Interviewer: What is the target?

Designer: A CS domain-containing protein from Neoheterodontei, possibly just one domain of it. The site joins two stretches of its chain, one running from a strand into a loop, the other from a loop into a short helix.

Interviewer: The target sequence is: MADGEDIQSPKSINTEDDMATVTVKLEIPNFTVKKKFMGKAVPKPGESQADVNFKSMGFEFQASITKKGVTTKYHYKVNKLPGEIDIDNCQTKYKEGLVTLILAKKEESSWAVMLSKNGLDQAPDE

Our starting design, an 85-residue minibinder, is: NQQFNPEQMTEAELELSFRLFALLARSNQQEQQELNQRIRREGESSLSPRERQRLQLIEQALQVLARLQQEYQRRRRQRRQRQQQ

Predicted structure:
Amino acid sequence: MADGEDIQSPKSINTEDDMATVTVKLEIPNFTVKKKFMGKAVPKPGESQADVNFKSMGFEFQASITKKGVTTKYHYKVNKLPGEIDIDNCQTKYKEGLVTLILAKKEESSWAVMLSKNGLDQAPDE
Amino acid sequence: NQQFNPEQMTEAELELSFRLFALLARSNQQEQQELNQRIRREGESSLSPRERQRLQLIEQALQVLARLQQEYQRRRRQRRQRQQQ
Repeated sequence: MADGEDIQSPKSINTEDDMATVTVKLEIPNFTVKKKFMGKAVPKPGESQADVNFKSMGFEFQASITKKGVTTKYHYKVNKLPGEIDIDNCQTKYKEGLVTLILAKKEESSWAVMLSKNGLDQAPDE
Repeated sequence: NQQFNPEQMTEAELELSFRLFALLARSNQQEQQELNQRIRREGESSLSPRERQRLQLIEQALQVLARLQQEYQRRRRQRRQRQQQ
């Protein structure tokens, strides 16, 4: 009962490449948010959690949704991005069912060629 | 093909071309992802001739972008080196 919770990948993962940023949209079914007094949404306390660890060449995303005592967990990790990101300027935004990561590129560039070949993670599968 | 040479462009032409092709790649990204996913699931024969031609054009534009970006970044590195001397 306390063991064996399944960890799932996001339902969908979409990228939008630009010269200065890459936007990664993670579809997380049943993820809930609460708007703060000043307008930005945060994960709804008691129902949803999300954590993102940005690194210079990657990131690790974790989320959990608790509904009536049942917790569903999500995990997505990128070990090697097409280029270096500026950790301090990366952002995370939340909406109902959606977590958006905005990766700030260290240097303006297009990742389009590498994304078309390998997707977001350039590391070997094994 | 044989007439395209980023090394001979002015800096203004190179930057404009680079940014336009990057924008084109951005606008085509979702379509390319959908077509490539269909090929992985169902094989290349699942694409119509028009869809196959479309994917080829997208891939050709990415090759142009790669060459523009290589030259653009080369010139930026040279400018940084000169300013540090």

How do they meet?

Designer: The binder's first helix lies mainly along target residues N14 to M19, and its second faces the stretch from E107 to S116. Both stretches mix acidic residues with a few nonpolar ones. All structures and binding outcomes here are computed, not measured.

Interviewer: Would you expect the binder mutations F18H, A22G and Q33L together to loosen its hold?

Designer: Yes, the predicted hold is far looser. In the first helix, F18 and A22 pack against the target's M19, while Q33 grazes its N14 and T15. The mutant has no reliable placement. Polar histidine and glycine may cover methionine poorly, but the three effects can't be separated.

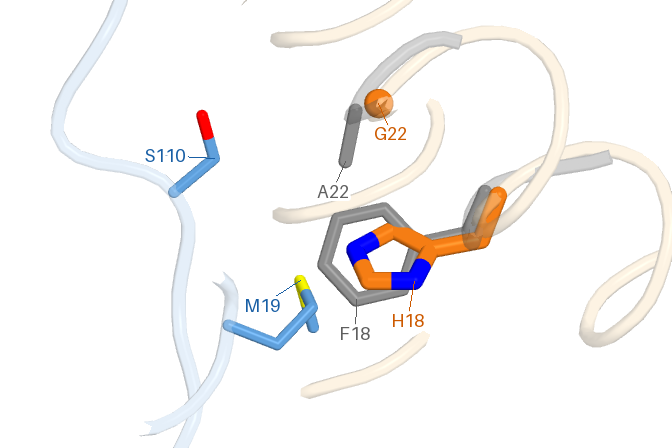
F18H and A22G, overlaid on the earlier pose near target M19 and S110, with old side chains gray, new ones orange and target residues blue. Here and below, any dashes link polar atoms that lie close in one sampled model; the text goes by what most predictions agree on, which may be fewer bonds.

Interviewer: If you tried A25V, L62I and Q73N, what would you anticipate?

Designer: A steep decline in predicted binding. L62, in the second helix, rests on the target's A112 and V113. A25 brushes target A112, and Q73 skims the E107 to S109 loop. No dependable pose emerges. Valine and isoleucine branch close to the backbone, which might crowd the target's helix.

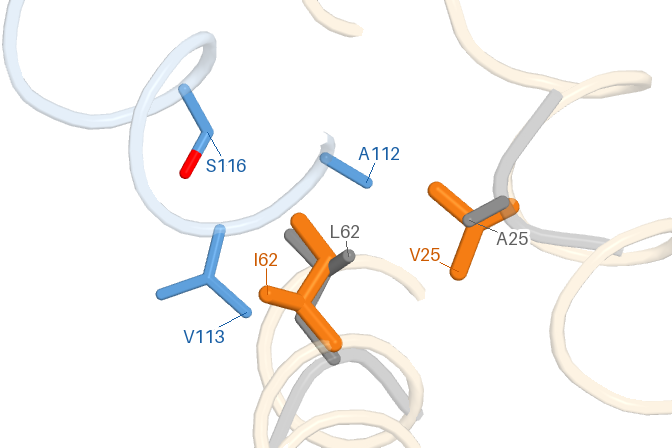
L62I and A25V, overlaid on the earlier pose beside target A112, V113 and S116.

Interviewer: Does A66G cost us anything in binding?

Designer: No, it gains predicted binding and becomes the best design so far. Alanine and glycine at this second-helix position both only graze the target's V113, and the binder's Q29 loses a hydrogen bond to the target's T15 backbone. The contacts don't explain the gain, though removing a methyl group may let the helices settle differently.

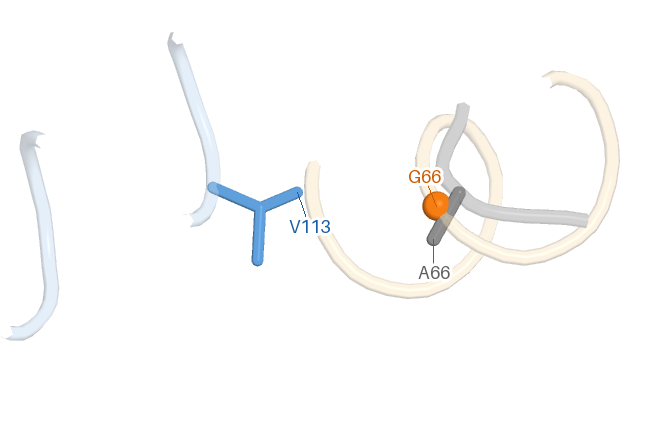
A66G beside target V113.

Interviewer: Consider F18M, L62D and G66P on that design. Do they raise, lower or preserve binding?

Designer: They lower it sharply in the prediction, leaving the binder's position uncertain. F18 had packed on target M19, L62 on target A112, and G66 lay near target V113. Aspartate puts a charge against a nonpolar patch, proline disrupts helices, and methionine lacks the aromatic ring. Any could contribute.

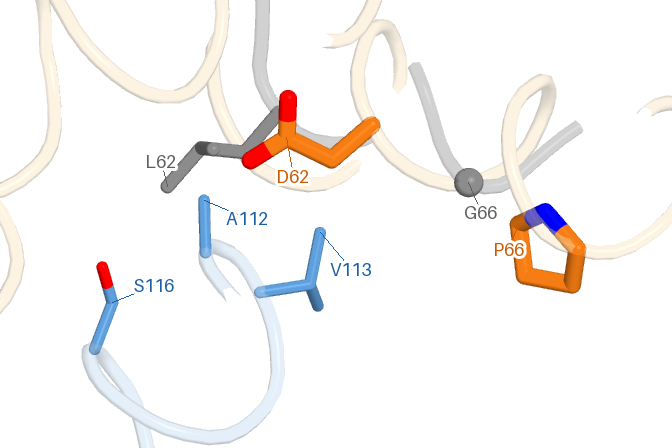
L62D and G66P near target A112, V113 and S116.

Interviewer: Would you expect Q29M, L62T and L65Y to weaken the grip?

Designer: Yes, the modelled grip is much weaker, with no convincing pose. Q29 lies against the target's E16 and D17 and hydrogen-bonds to the D17 backbone, which methionine's side chain cannot replicate. Threonine also shortens the side chain reaching target A112, while tyrosine adds bulk where L65 only brushes target S110 and A112.

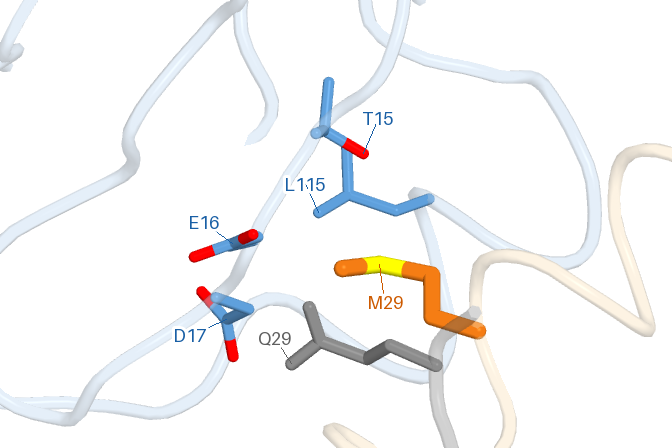
Q29M with target T15, E16, D17 and L115.

Interviewer: What would you anticipate from A25G, Q37E and L65E?

Designer: A large predicted decline. The original contacts are all light: A25 with target A112, Q37 with target N14, and L65 with target S110 and A112. Yet the mutant finds no settled position. The acidic site may repel the added glutamates, and glycine may destabilize the first helix.

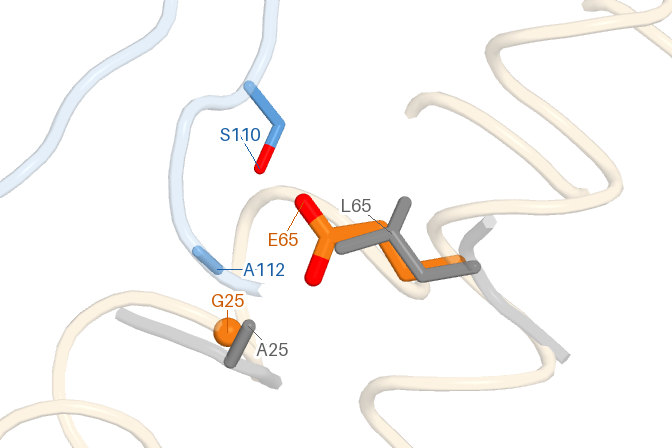
L65E and A25G, overlaid on the earlier pose near target S110 and A112.

Interviewer: Does L62F cost us any binding?

Designer: Yes, predicted binding is lost. Phenylalanine keeps leucine's packing on the target's A112 and also reaches its S116, so touching more of the target isn't necessarily better. The contacts give no clear cause, but a rigid ring may fit this helix less comfortably than leucine.

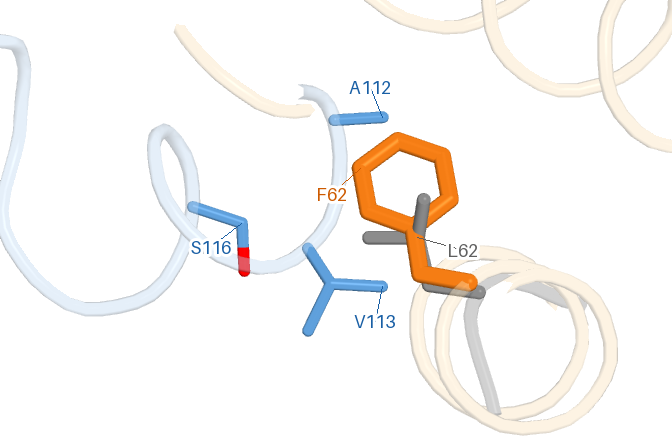
L62F against target A112, V113 and S116.

Interviewer: Consider G66F. Does it raise, lower or preserve binding?

Designer: It lowers predicted binding. Phenylalanine packs against the target's V113, which glycine scarcely reaches, and the binder's Q29 regains its bond to the target's T15 backbone. Since glycine does better than both alanine and phenylalanine, I infer that this position benefits from leaving room.

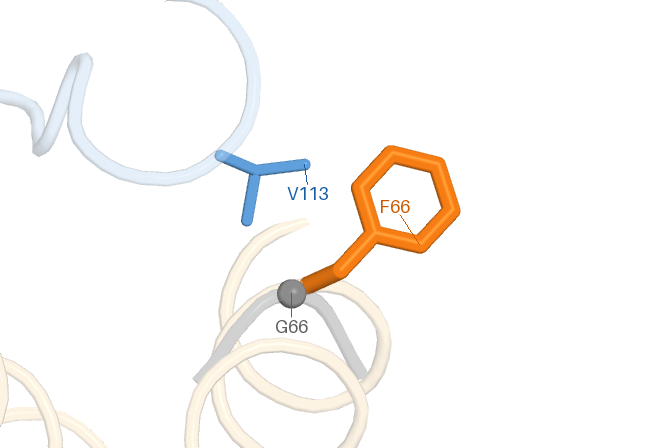
G66F next to target V113.

Interviewer: Would you expect Q33M to loosen the hold?

Designer: Yes, it loosens in the model. In the best design so far, Q33 hydrogen-bonds to the target's T15 backbone, whereas methionine makes no lasting contact. The binder's Q29 picks up a bond to that backbone and L65 packs on target S110, apparently without compensating. An exposed strand edge probably suits glutamine's amide better.

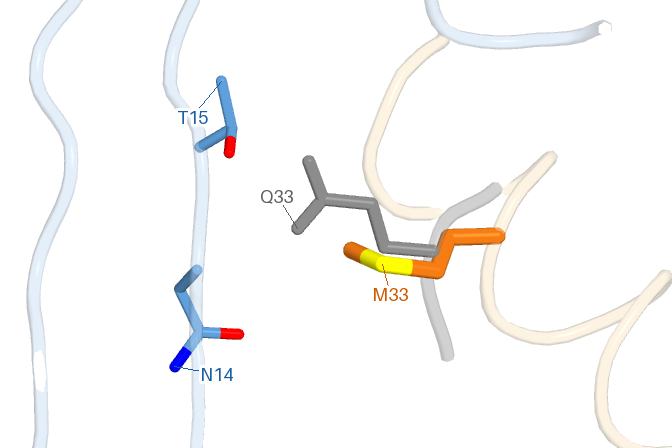
Q33M near target N14 and T15.

Interviewer: If you tried A22L with Q69R, what would you anticipate?

Designer: A severe drop in computed binding, with no trustworthy pose. A22 just touches target M19, while Q69, in the second helix, packs on target S110 and hydrogen-bonds to its backbone. Leucine may be too bulky, or arginine too long to keep that bond.

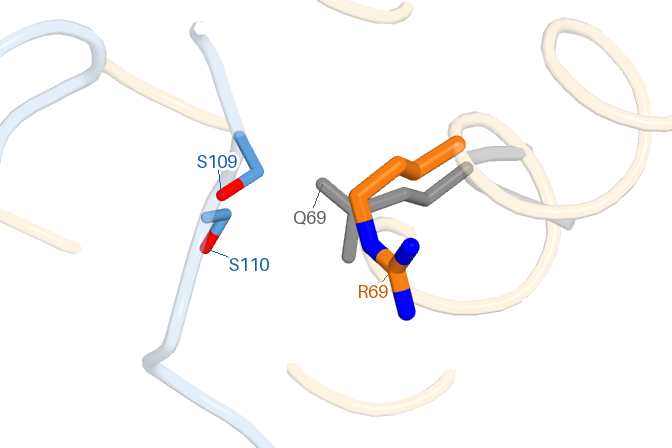
Q69R, overlaid on the earlier pose beside target S109 and S110.

Interviewer: Do R26A and Q33K cost us anything?

Designer: Yes, a great deal of predicted binding, and the placement becomes unreliable. R26, in the first helix, packs on the target's D18 and forms a salt bridge with it. Alanine is too short for either role. Lysine also replaces the amide that bonds to the target's T15 backbone, so neither mutation can be singled out.

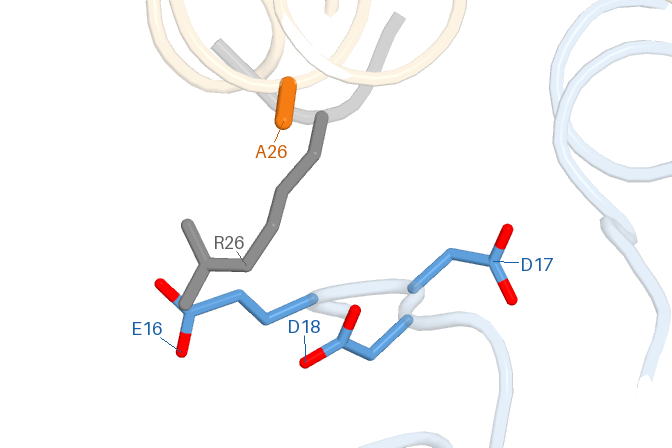
R26A, overlaid on the earlier pose near target E16, D17 and D18.

Interviewer: Consider E11D, F18Y and Q37R. Do they raise, lower or preserve binding?

Designer: They raise predicted binding, and all three carry forward in the best design so far. Y18 keeps the ring's packing on target M19, adds packing on target S110 and hydrogen-bonds to the S110 backbone. Position 11 has no steady contact either way, and position 37 still only grazes target N14. Tyrosine's hydroxyl is a plausible cause, since it lets one residue link both target stretches, but it isn't tested alone.

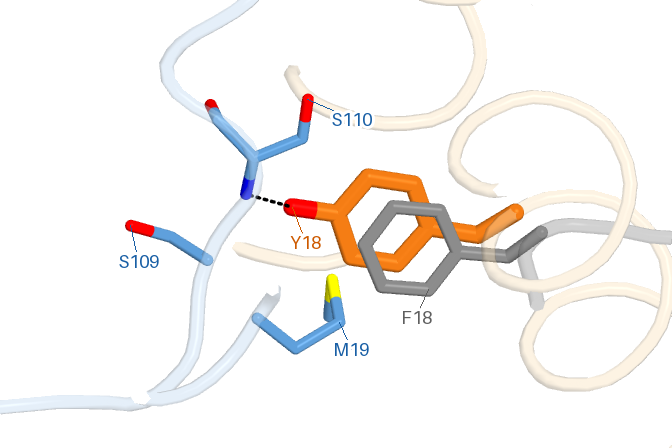
F18Y with target M19, S109 and S110.

Interviewer: Would you expect Y18L to loosen that design's hold?

Designer: Yes, dramatically, according to the prediction. Leucine stays hydrophobic but lacks both the ring that lies against target M19 and S110 and the hydroxyl that can bond to the S110 backbone. No credible pose remains, suggesting that nonpolar character alone isn't enough here.

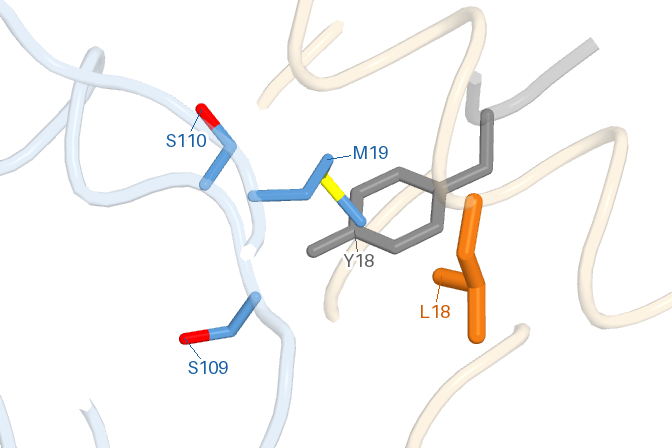
Y18L, overlaid on the earlier pose near target M19, S109 and S110.

Interviewer: What outcome would you anticipate for A22D?

Designer: A major decline in modelled binding. A22 sits a helical turn from Y18, lightly touching the target's M19 and S110. With aspartate, the binder has no clear placement. A carboxylate probably fares badly in a confined spot beside methionine, with acidic target residues nearby.

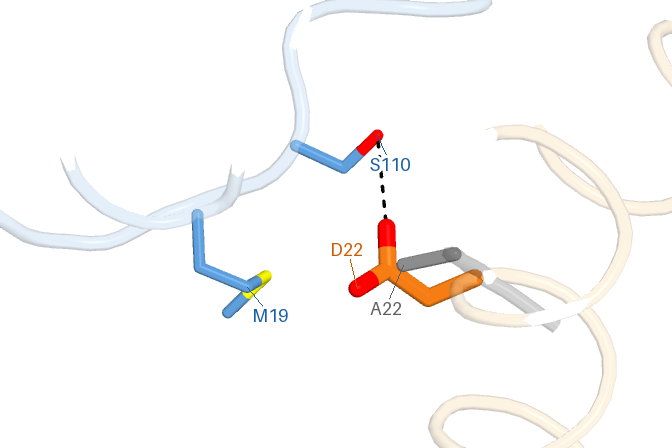
A22D beside target M19 and S110.

Interviewer: Do R26M and Q30R cost us binding?

Designer: No, they gain predicted binding, and both join the best design so far. M26 still packs on the target's D18 but gives up the salt bridge. R30 forms one with the target's E16, where Q30 had no steady contact. The binder's L62 also loses packing on target V113. In effect, the positive charge moves one turn along the helix, though the credit belongs to the pair.

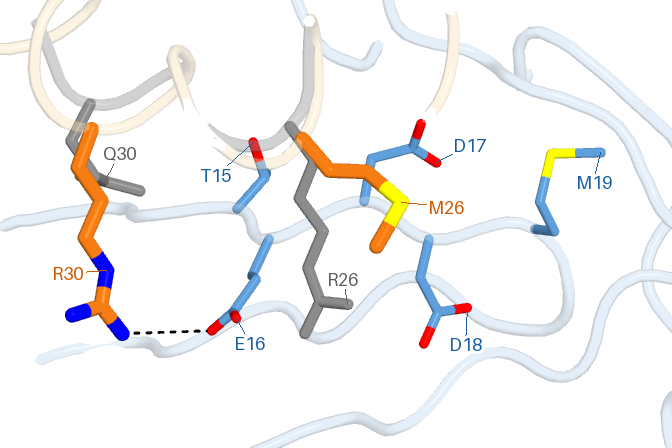
R26M and Q30R along target T15 to M19.

Interviewer: Consider A22V with Q32S. Do they raise, lower or preserve binding?

Designer: They lower the predicted binding greatly. V22 packs on target S110, where alanine only brushed it and M19. In the same helix, Q32 hydrogen-bonds to target S116, which the shorter serine hardly reaches. The binder's M26 gains packing on target D17, and R76 bonds to the target's E108 backbone. However, R30 loses its salt bridge with target E16, and Q33 its bond to the target's T15 backbone. Extra bulk or the lost reach may shift the first helix.

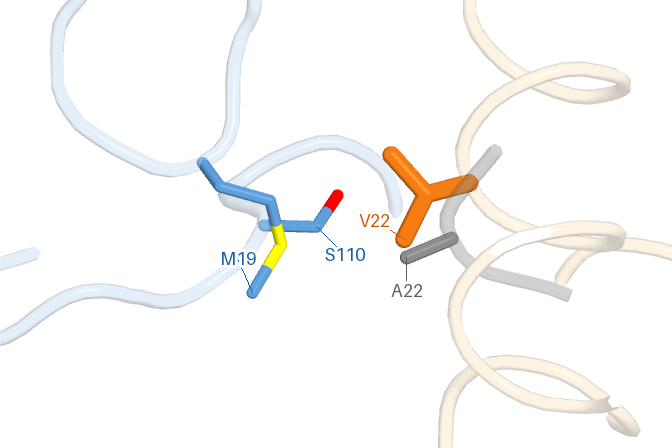
A22V near target M19 and S110.

Interviewer: Would you expect Q33N and L62S to weaken the hold?

Designer: Yes, the computed hold is far weaker, and no firm pose appears. Asparagine keeps an amide but is one carbon shorter, so it may miss the target's T15 backbone. Serine removes most of the nonpolar surface that L62 lays on target A112. Either change could matter.

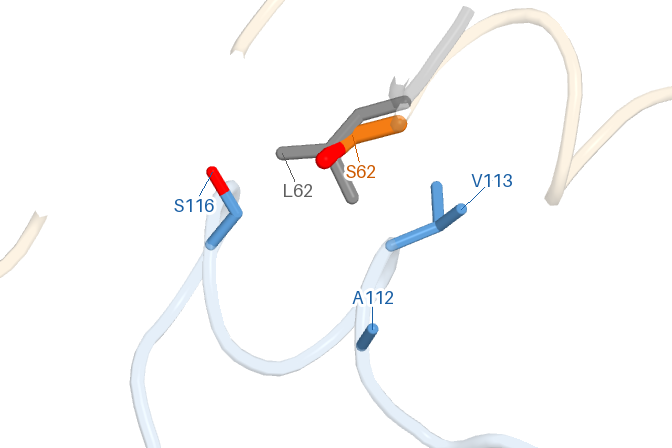
L62S, overlaid on the earlier pose beside target A112, V113 and S116.

Interviewer: If you tried A25M with Q33L, what would you anticipate?

Designer: A sharp fall in predicted binding, without a reliable pose. Methionine adds a long side chain where A25 just meets target A112, and leucine cannot make Q33's hydrogen bond to the target's T15 backbone. Crowding and the missing bond are both plausible causes.

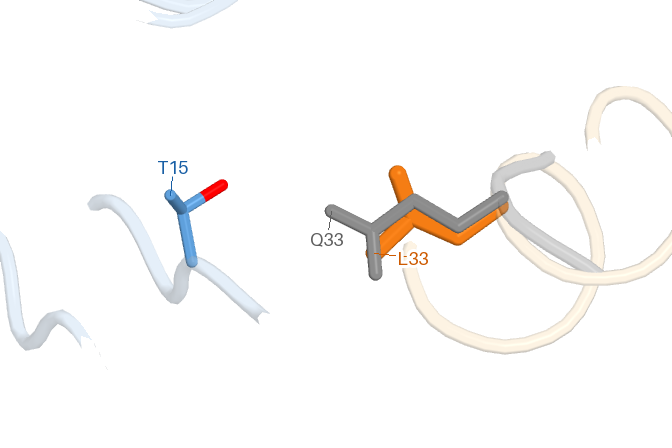
Q33L, overlaid on the earlier pose next to target T15.

Interviewer: Which design is best overall?

Designer: The one carrying E11D, F18Y, R26M, Q30R, Q37R and A66G. Its predicted binding is far better than the starting design's, and its interface is modelled with confidence.

Its sequence is: NQQFNPEQMTDAELELSYRLFALLAMSNQREQQELNRRIRREGESSLSPRERQRLQLIEQALQVLGRLQQEYQRRRRQRRQRQQQ

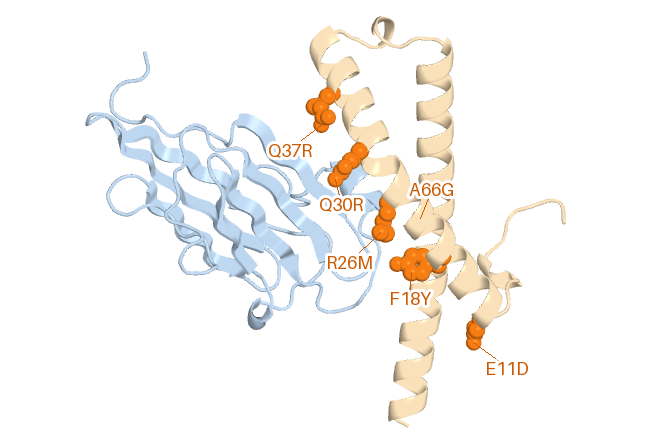
The whole final complex, with the target pale blue, the binder pale orange and side chains that differ from the start as orange spheres.

Interviewer: What does this target want from a binder?

Designer: The predictions favor tyrosine at binder position 18, packing on target M19 and bonding to the S110 backbone, with M26 resting on target D18. They favor glutamines for the other hydrogen bonds: Q29, Q33 and Q69 to the target's D17, T15 and S110 backbones, and Q32 to its S116.

In the best model, arginines answer the target's acids, with R19 meeting E108, R30 meeting E16, and R76 and R80 meeting E107. The binder's L62 and L65 cover target A112 and V113. Small residues appear to suit the positions in between, with alanine at 22 and 25 and glycine at 66.

The predictions argue against large rings at 62 or 66, leucine at 18, aspartate at 22 and methionine at 33. More tentatively, since those mutations come in groups, they disfavor other added acids facing the site, extra bulk at 22 or 25, and shortening the glutamines at 32 and 33.